# Side-chain changes in a nanobody designed against a YlxR family protein

The target is a bacterial protein of the YlxR family, and the sequence used may be a single domain of it.

Target sequence: MTGKHIPIRTCVGCRRRDAQERLVRIAVDQGRPVVDPMRKRPGRGAYVHADPVCATRAVRGRGLARGLRLGGAIPTDSQHLLLDQLMGEIAIESRRQ

Starting nanobody, 116 residues: QVQLVESGGGLVQPRGSLRLSCAASGFTSNIFLMSWYRQAPGKEREMVSTILIGSGRANYSDSVKGRFTISRDNAKNTVYLHMNSLKPEDTAVYYCNAYDDDDTPWGQGTQVTVSS

Modelled complex:
């Protein structure tokens, strides 16, 4: 039986590969990272596990900025906002189960 | 450099309650996430609960959801784990950890023993 191919992406937090469905996409809007839970935004994306440690590593380290080809570190205010948005996606996905 | 001290463990009866504390000292301004992990004998360390220091948003593993509550007191740089409806399988050494720029090393932890 031929099934649909599930894209495999690398988590920018932990650097492990996983099915795209287990990851949250982050895209760029006007030079700023934004959470893209529906995977509908155009352009370059980065992926991170729906997991608090992976999310924190990706946002605080260089993984997310590097994966999105941002010109420098994500400002601290933006880091806090992005982490809160990512943690909200984790809670939403847990509630759906 | 951040230092973390866990406390509040002990021996408790099934269905009992316990409150663990994780006090952070040192240079704490860059802590974004604090978490509780536990390790039972012969098992790998597992996540129990996390809290974002900025927003207070918390997450729980399925094994403790509905029974444990994580909370913070930012004025005291302290995070609490309120454990209710304790079961023998909750017996473990409990560790707190803080994610910051330099990754805080694991401490000694605090033992929780739920008598069967």
């Amino acid at each position: 039986m031929t099934g649909k191919h599930i894209p495999i992406r690398t988590c920018v937090g932990c650097r492990r590969r996983d099915a795209q469905e287990r990851l949250v996409r982050i895209a760029v809007d006007q030079g700023r990272p934004v959470v893209d839970p529906m995977r509908k935004r155009p352009g370059r994306g980065a992926y991170v596990h729906a997991d608090p440690v992976c999310a924190t590593r990706a946002v605080r380290g260089r993984g997310l900025a590097r994966g999105l080809r941002l010109g420098g570190a994500i400002p601290t205010d933006s880091q806090h906002l992005l982490l809160d948005q990512l943690m909200g996606e984790i809670a939403i996905e847990s509630r759906r189960q | 450099q951040v230092q973390l001290v866990e406390s509040g463990g002990g021996l408790v009866q099934p269905r009992g309650s316990l409150r663990l504390s994780c006090a952070a000292s040192g240079f704490t301004s860059n802590i974004f996430l604090m978490s509780w992990y536990r390790q039972a004998p012969g098992k790998e360390r597992e996540m129990v609960s996390t809290i974002l220091i900025g927003s207070g948003r918390a997450n729980y593993s399925d094994s403790v959801k509905g029974r444990f509550t994580i909370s913070r007191d930012n004025a005291k740089n302290t995070v609490y784990l309120h454990m209710n409806s304790l079961k023998p399988e909750d017996t473990a050494v409990y560790y707190c950890n803080a994610y910051d720029d330099d990754d805080t090393p694991w401490g000694q932890g605090t033992q929780v023993t739920v008598s069967s």

The site is a helical surface. One stretch of the target offers P52, T56 and the positively charged R57 and R60; another offers H80, the hydrophobic L83 and M87, and the acidic D84. Residues are numbered sequentially along each chain, with no antibody numbering scheme. All structures and binding effects described here are computed, not measured. Each variant is made from the current lead, initially the starting nanobody, and compared with it.

## CDR2 and the neighbouring loops

The first variant carries R57->I in CDR2, where the binder's arginine forms a salt bridge with target D84 and rests against M87 and G88. Computed binding falls sharply, and no reliable pose emerges. Isoleucine cannot pair with a carboxylate, so this design probably depends on the salt bridge.

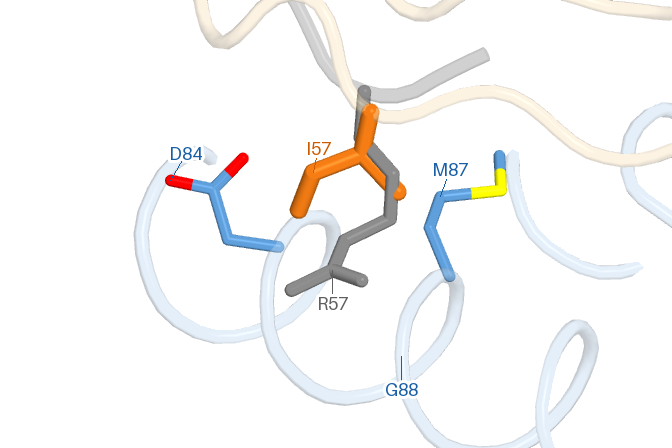
R57->I beside target D84, M87 and G88, with the old side chain gray, the new one orange and target residues blue. Only one of the repeated predictions is pictured each time, with dashes for its possible hydrogen bonds; the text counts only contacts that most of the models share.

L52->M alters a binder leucine that lies against target L83, D84 and M87. The change is predicted to destabilize the complex, leaving its geometry uncertain. Methionine is also hydrophobic, but may fit less snugly than the branched, less flexible leucine.

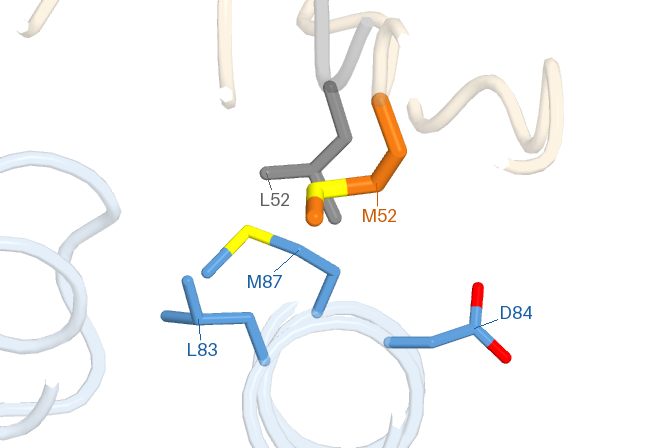
L52->M with target L83, D84 and M87.

The next variant combines N30->S, M34->V and D100->S. Binder N30 and D100 only graze target R60, and M34 makes no lasting contact. Computed binding goes down, with no dependable pose. Such sparse contacts do not explain the loss.

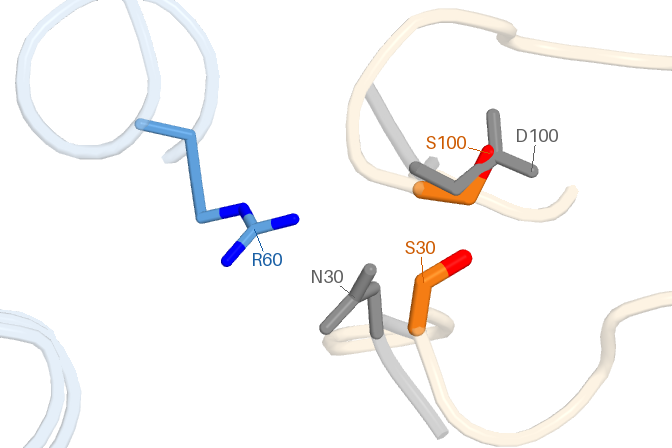
D100->S and N30->S near target R60.

T50->A, L52->G and Y99->F are made together. Binder T50 touches target P52, L52 covers L83, D84 and M87, and Y99 in CDR3 lies along T56, R57 and R60. The combination is predicted to destabilize the complex, and its placement is unresolved. Each change removes atoms from a contacting side chain, so lost packing is a plausible cause.

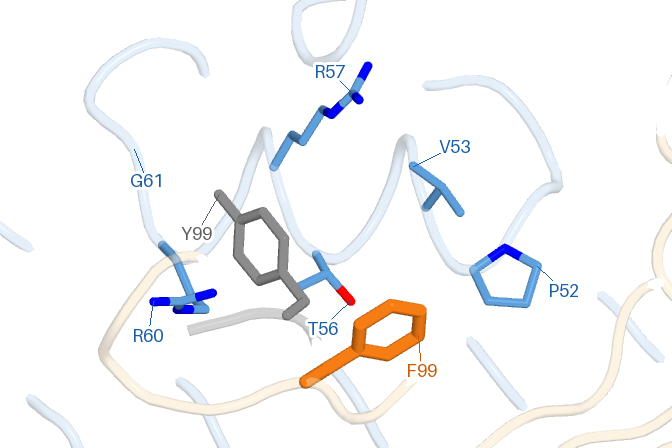
Y99->F among target P52, V53, T56, R57, R60 and G61.

L33->T and T50->S shorten binder side chains that meet target P52, while R57->E replaces the partner of target D84. Computed binding drops steeply and no pose can be trusted. Glutamate may repel D84, and the proline may lose hydrophobic cover, but these effects cannot be separated.

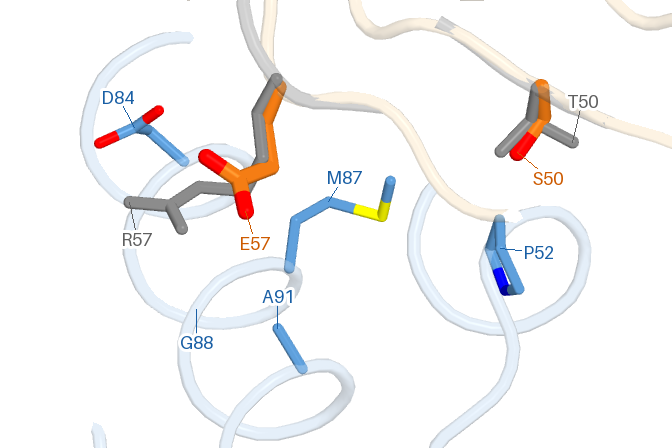
R57->E and T50->S, laid onto the earlier pose, with target P52, D84, M87, G88 and A91.

## The surface from target R60 to D84

Y99->R replaces the binder ring that rests on target T56, R57 and R60. A large destabilization is predicted, without a well-defined complex. Bringing a positive charge up to the target's arginines is probably unfavorable.

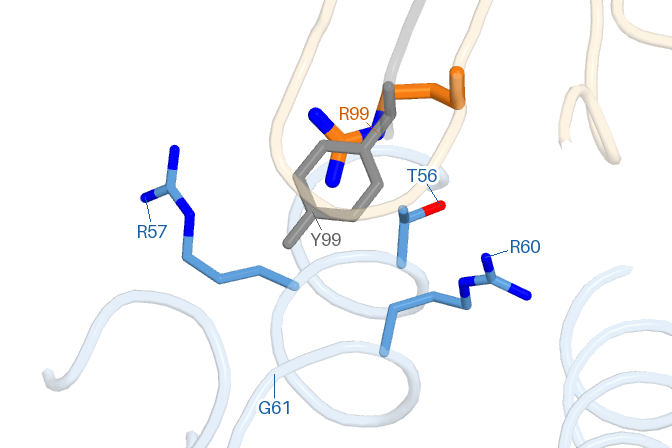
Y99->R with target T56, R57, R60 and G61.

Another variant joins F32->L, L52->R and Y99->W. Binder F32 in CDR1 contacts target R60, Q79, H80 and L83; L52 meets L83, D84 and M87; and Y99 meets T56, R57 and R60. Computed binding goes down markedly, and the docking is uncertain. A charge against L83 and M87 could be costly, as could either resized side chain.

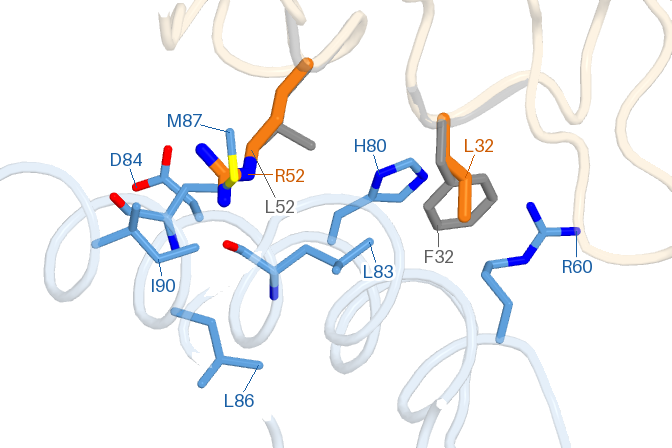
F32->L and L52->R, laid onto the earlier pose, with target R60, H80, L83, D84, L86, M87 and I90.

In S55->R, the binder residue replaced is a serine that hydrogen-bonds to target D84. The complex is predicted to be less stable, and no clear pose is found. Although arginine complements the charge of D84, it may be too long for a spot where a short hydroxyl already reaches.

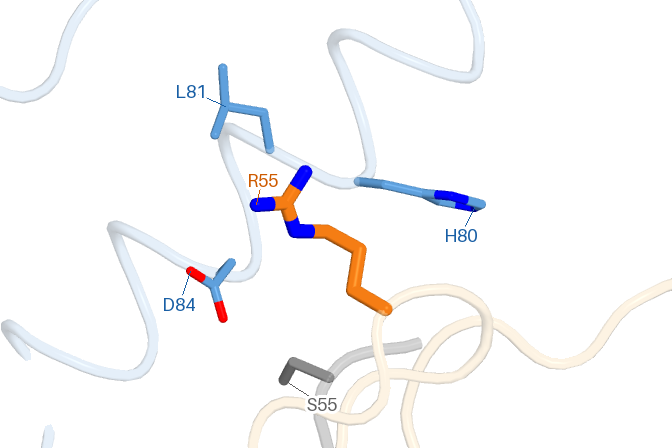
S55->R with target H80, L81 and D84.

F32->M, L52->Q and R57->N together alter the binder's contacts around target H80, L83 and M87, along with its salt bridge to D84. Computed binding declines, leaving no convincing arrangement. The loss of a ring, a hydrophobic side chain or a charge could each contribute.

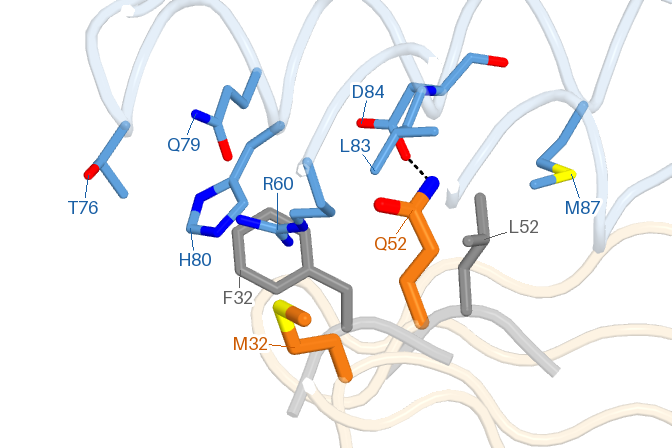
F32->M and L52->Q with target R60, T76, Q79, H80, L83, D84 and M87.

F32->H, R57->W and D100->Y come next. In the current lead, F32 spans target R60 to L83, binder R57 pairs with D84, and D100 brushes R60. This set is predicted to destabilize the complex severely, and its pose is unreliable. The salt bridge is again removed with no new charge pair in prospect, though the other changes may share the cost.

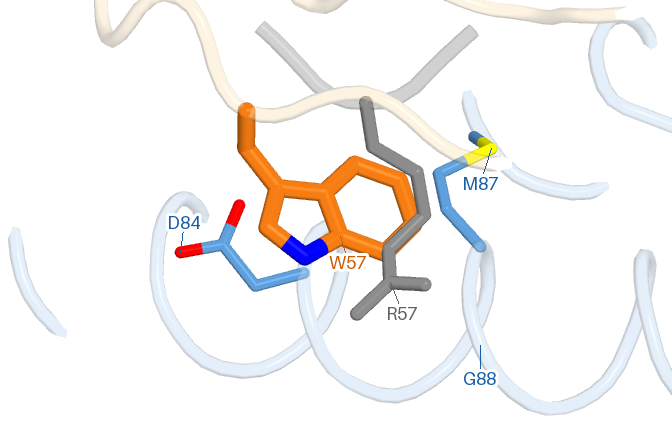
R57->W beside target D84, M87 and G88.

F32->W, made alone, enlarges the binder ring that sits against target R60, Q79, H80 and L83. Computed binding goes up, and this variant becomes the current lead. W32 keeps R60, Q79 and H80, though not L83. Elsewhere, binder N59 gains a hydrogen bond to the backbone of target M87, and binder S61 reaches target I92. The broader ring may suit the flat faces of arginine and histidine, or help by reseating the binder.

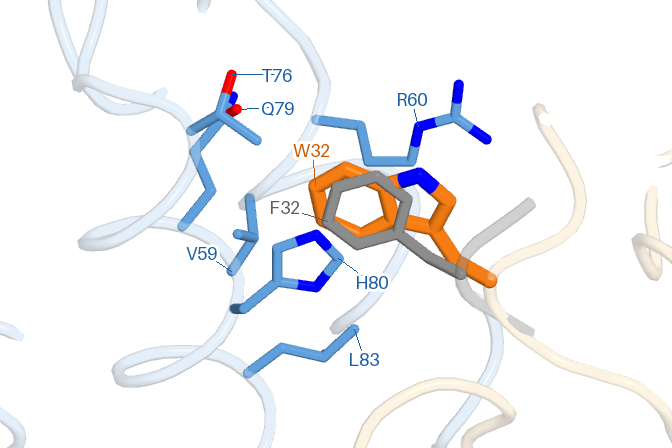
F32->W with target V59, R60, T76, Q79, H80 and L83.

## CDR3 and the edges of the interface

D101->F replaces a binder aspartate that paired with target R60 in the starting design but has no persistent contact in the current lead. Computed binding falls substantially, and the pose is undetermined. Direct contacts do not account for this; the acid may shape CDR3 or offset the target's nearby positive charge.

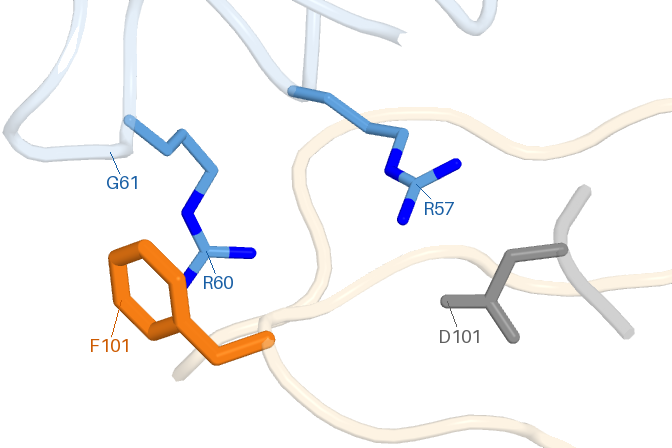
D101->F, laid onto the earlier pose, with target R57, R60 and G61.

N30->L, S55->N and R57->Y are combined. The backbone of binder N30 now hydrogen-bonds to target R60, while binder S55 and R57 both bond to D84, the arginine also touching M87 and G88. The predicted result is a much less stable complex with no settled geometry. Disturbing both partners of D84 at once is a plausible cause.

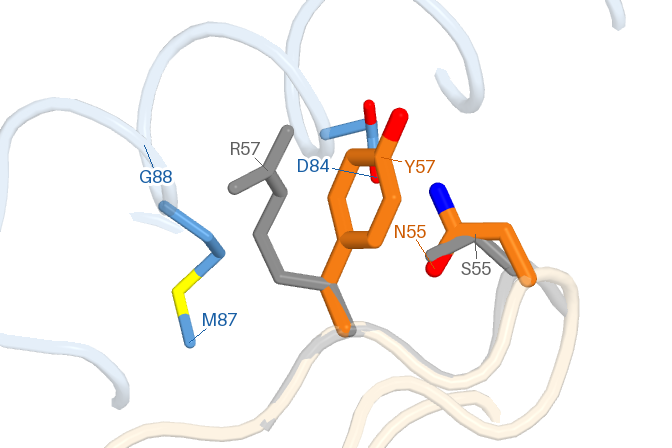
R57->Y and S55->N, laid onto the earlier pose, with target D84, M87 and G88.

D101->T puts a small polar residue in place of the same aspartate, which has no steady partner on the target. Computed binding goes down a long way. T101 makes only glancing contact with target R60. Since bulky and small neutral replacements both fare badly, the aspartate's charge or its effect on the loop probably matters.

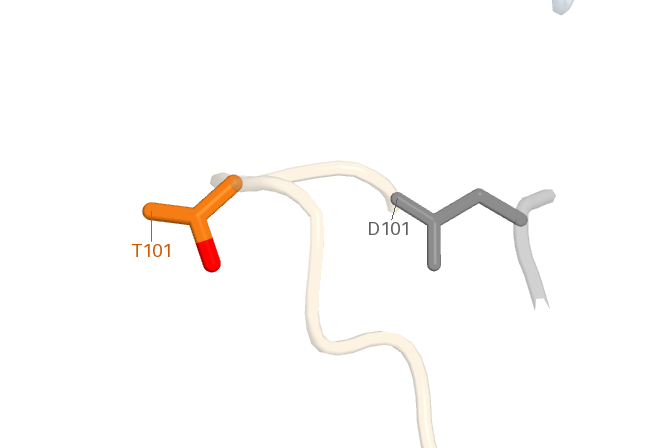
D101->T, with the old binder laid onto the new pose and no target residue close enough to draw.

Y99->S removes a binder ring that now lies on target T56 and R57 and hydrogen-bonds to that arginine. The change is predicted to destabilize the complex strongly, and no firm pose results. Serine is probably too small and polar to cover this patch.

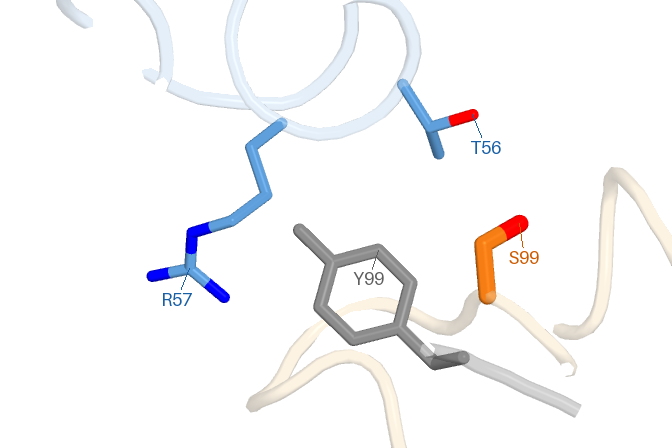
Y99->S with target T56 and R57.

## The CDR2 tip and the contacts on either side

G54->H adds a side chain to CDR2 where the binder's glycine makes no regular contact. It is predicted to stabilize the complex, and is carried forward with W32 in the current lead. H54 settles against target H80, apparently using surface that glycine could not reach.

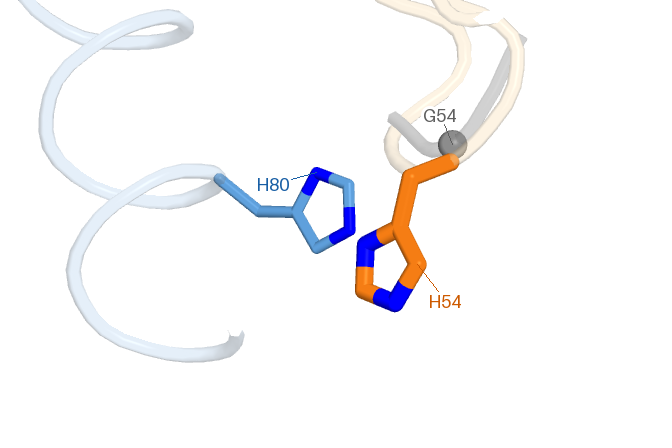
G54->H beside target H80.

R57->I, Y99->I and T104->E are then applied together. In the current lead, binder R57 bonds to target D84 and touches M87, Y99 only skims V53 and T56, and T104 has no stable contact. Computed binding rises, and all three changes enter the current lead.

The binder shifts its pose. E104 forms salt bridges with target R57 and R60, I99 fits against V53, T56 and R60, and I57 lies on D84 and M87. Binder W32 also reaches T56, and H54 gains contact with L83 and a hydrogen bond to the backbone of H80. Binder N30 loses its bond to R60, and framework M47 leaves target P52 and I92. R57->I was very costly alone in the starting design, so the new charge pairing and the support from W32 and H54 may make the arginine dispensable. No single change can be credited.

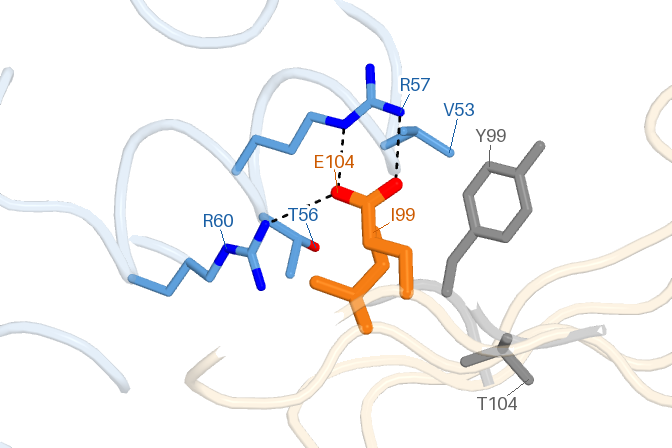
Y99->I and T104->E with target V53, T56, R57 and R60.

L33->N, L52->K and D102->N follow. Binder L33 covers target P52, V53 and T56, L52 covers L83 and M87, and D102 lightly touches R60. Computed binding drops heavily, with no credible pose, and the current lead is retained. Polar groups probably suit these hydrophobic patches poorly, and losing an acid near R60 may add to the cost.

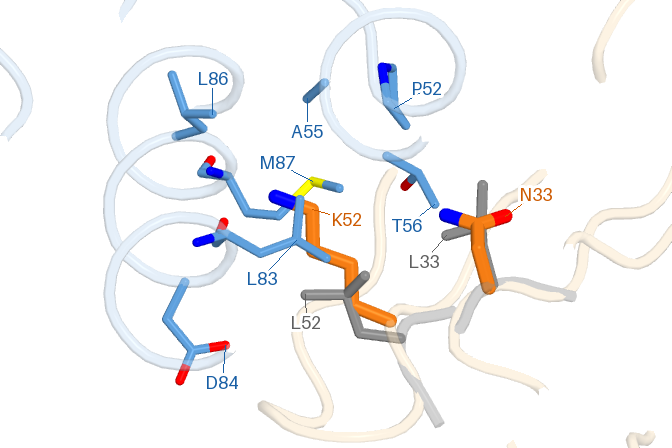
L52->K and L33->N, laid onto the earlier pose, with target P52, A55, T56, L83, D84, L86 and M87.

## What the target asks of a binder

The best design overall carries F32->W, G54->H, R57->I, Y99->I and T104->E. It is predicted to bind far better than the starting nanobody, and its interface is modelled with confidence.

Final sequence: QVQLVESGGGLVQPRGSLRLSCAASGFTSNIWLMSWYRQAPGKEREMVSTILIHSGIANYSDSVKGRFTISRDNAKNTVYLHMNSLKPEDTAVYYCNAIDDDDEPWGQGTQVTVSS

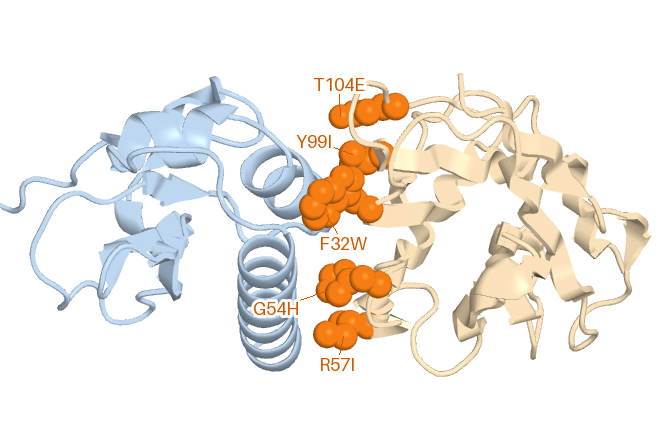
The whole final complex, with the target pale blue, the binder pale orange and the side chains that differ from the start as orange spheres.

The predictions favor hydrophobic cover for two target patches. Binder L33, T50 and I99 cover P52, V53 and T56, while L52 and I57 cover the area of L83 and M87. Even methionine serves less well than leucine at binder position 52. Between the patches, a large aromatic at position 32 reaches target T56, R60, Q79, H80 and L83.

Around this core, the predictions favor matched polar groups. Binder H54 lies against target H80 and, like the short S55, hydrogen-bonds to D84. Target R57 and R60 suit an acidic CDR3, with E104 pairing directly and D101 best retained, although its role is unclear.

The changes to avoid are arginine or serine at binder position 99, arginine at 55, neutral replacements at 101 and, on the evidence of combined variants, polar residues at 33 and 52. Binder position 57 depends on context: the predictions favor its salt bridge to D84 in the starting design, and accept isoleucine only in the shifted pose that includes W32, H54, I99 and E104.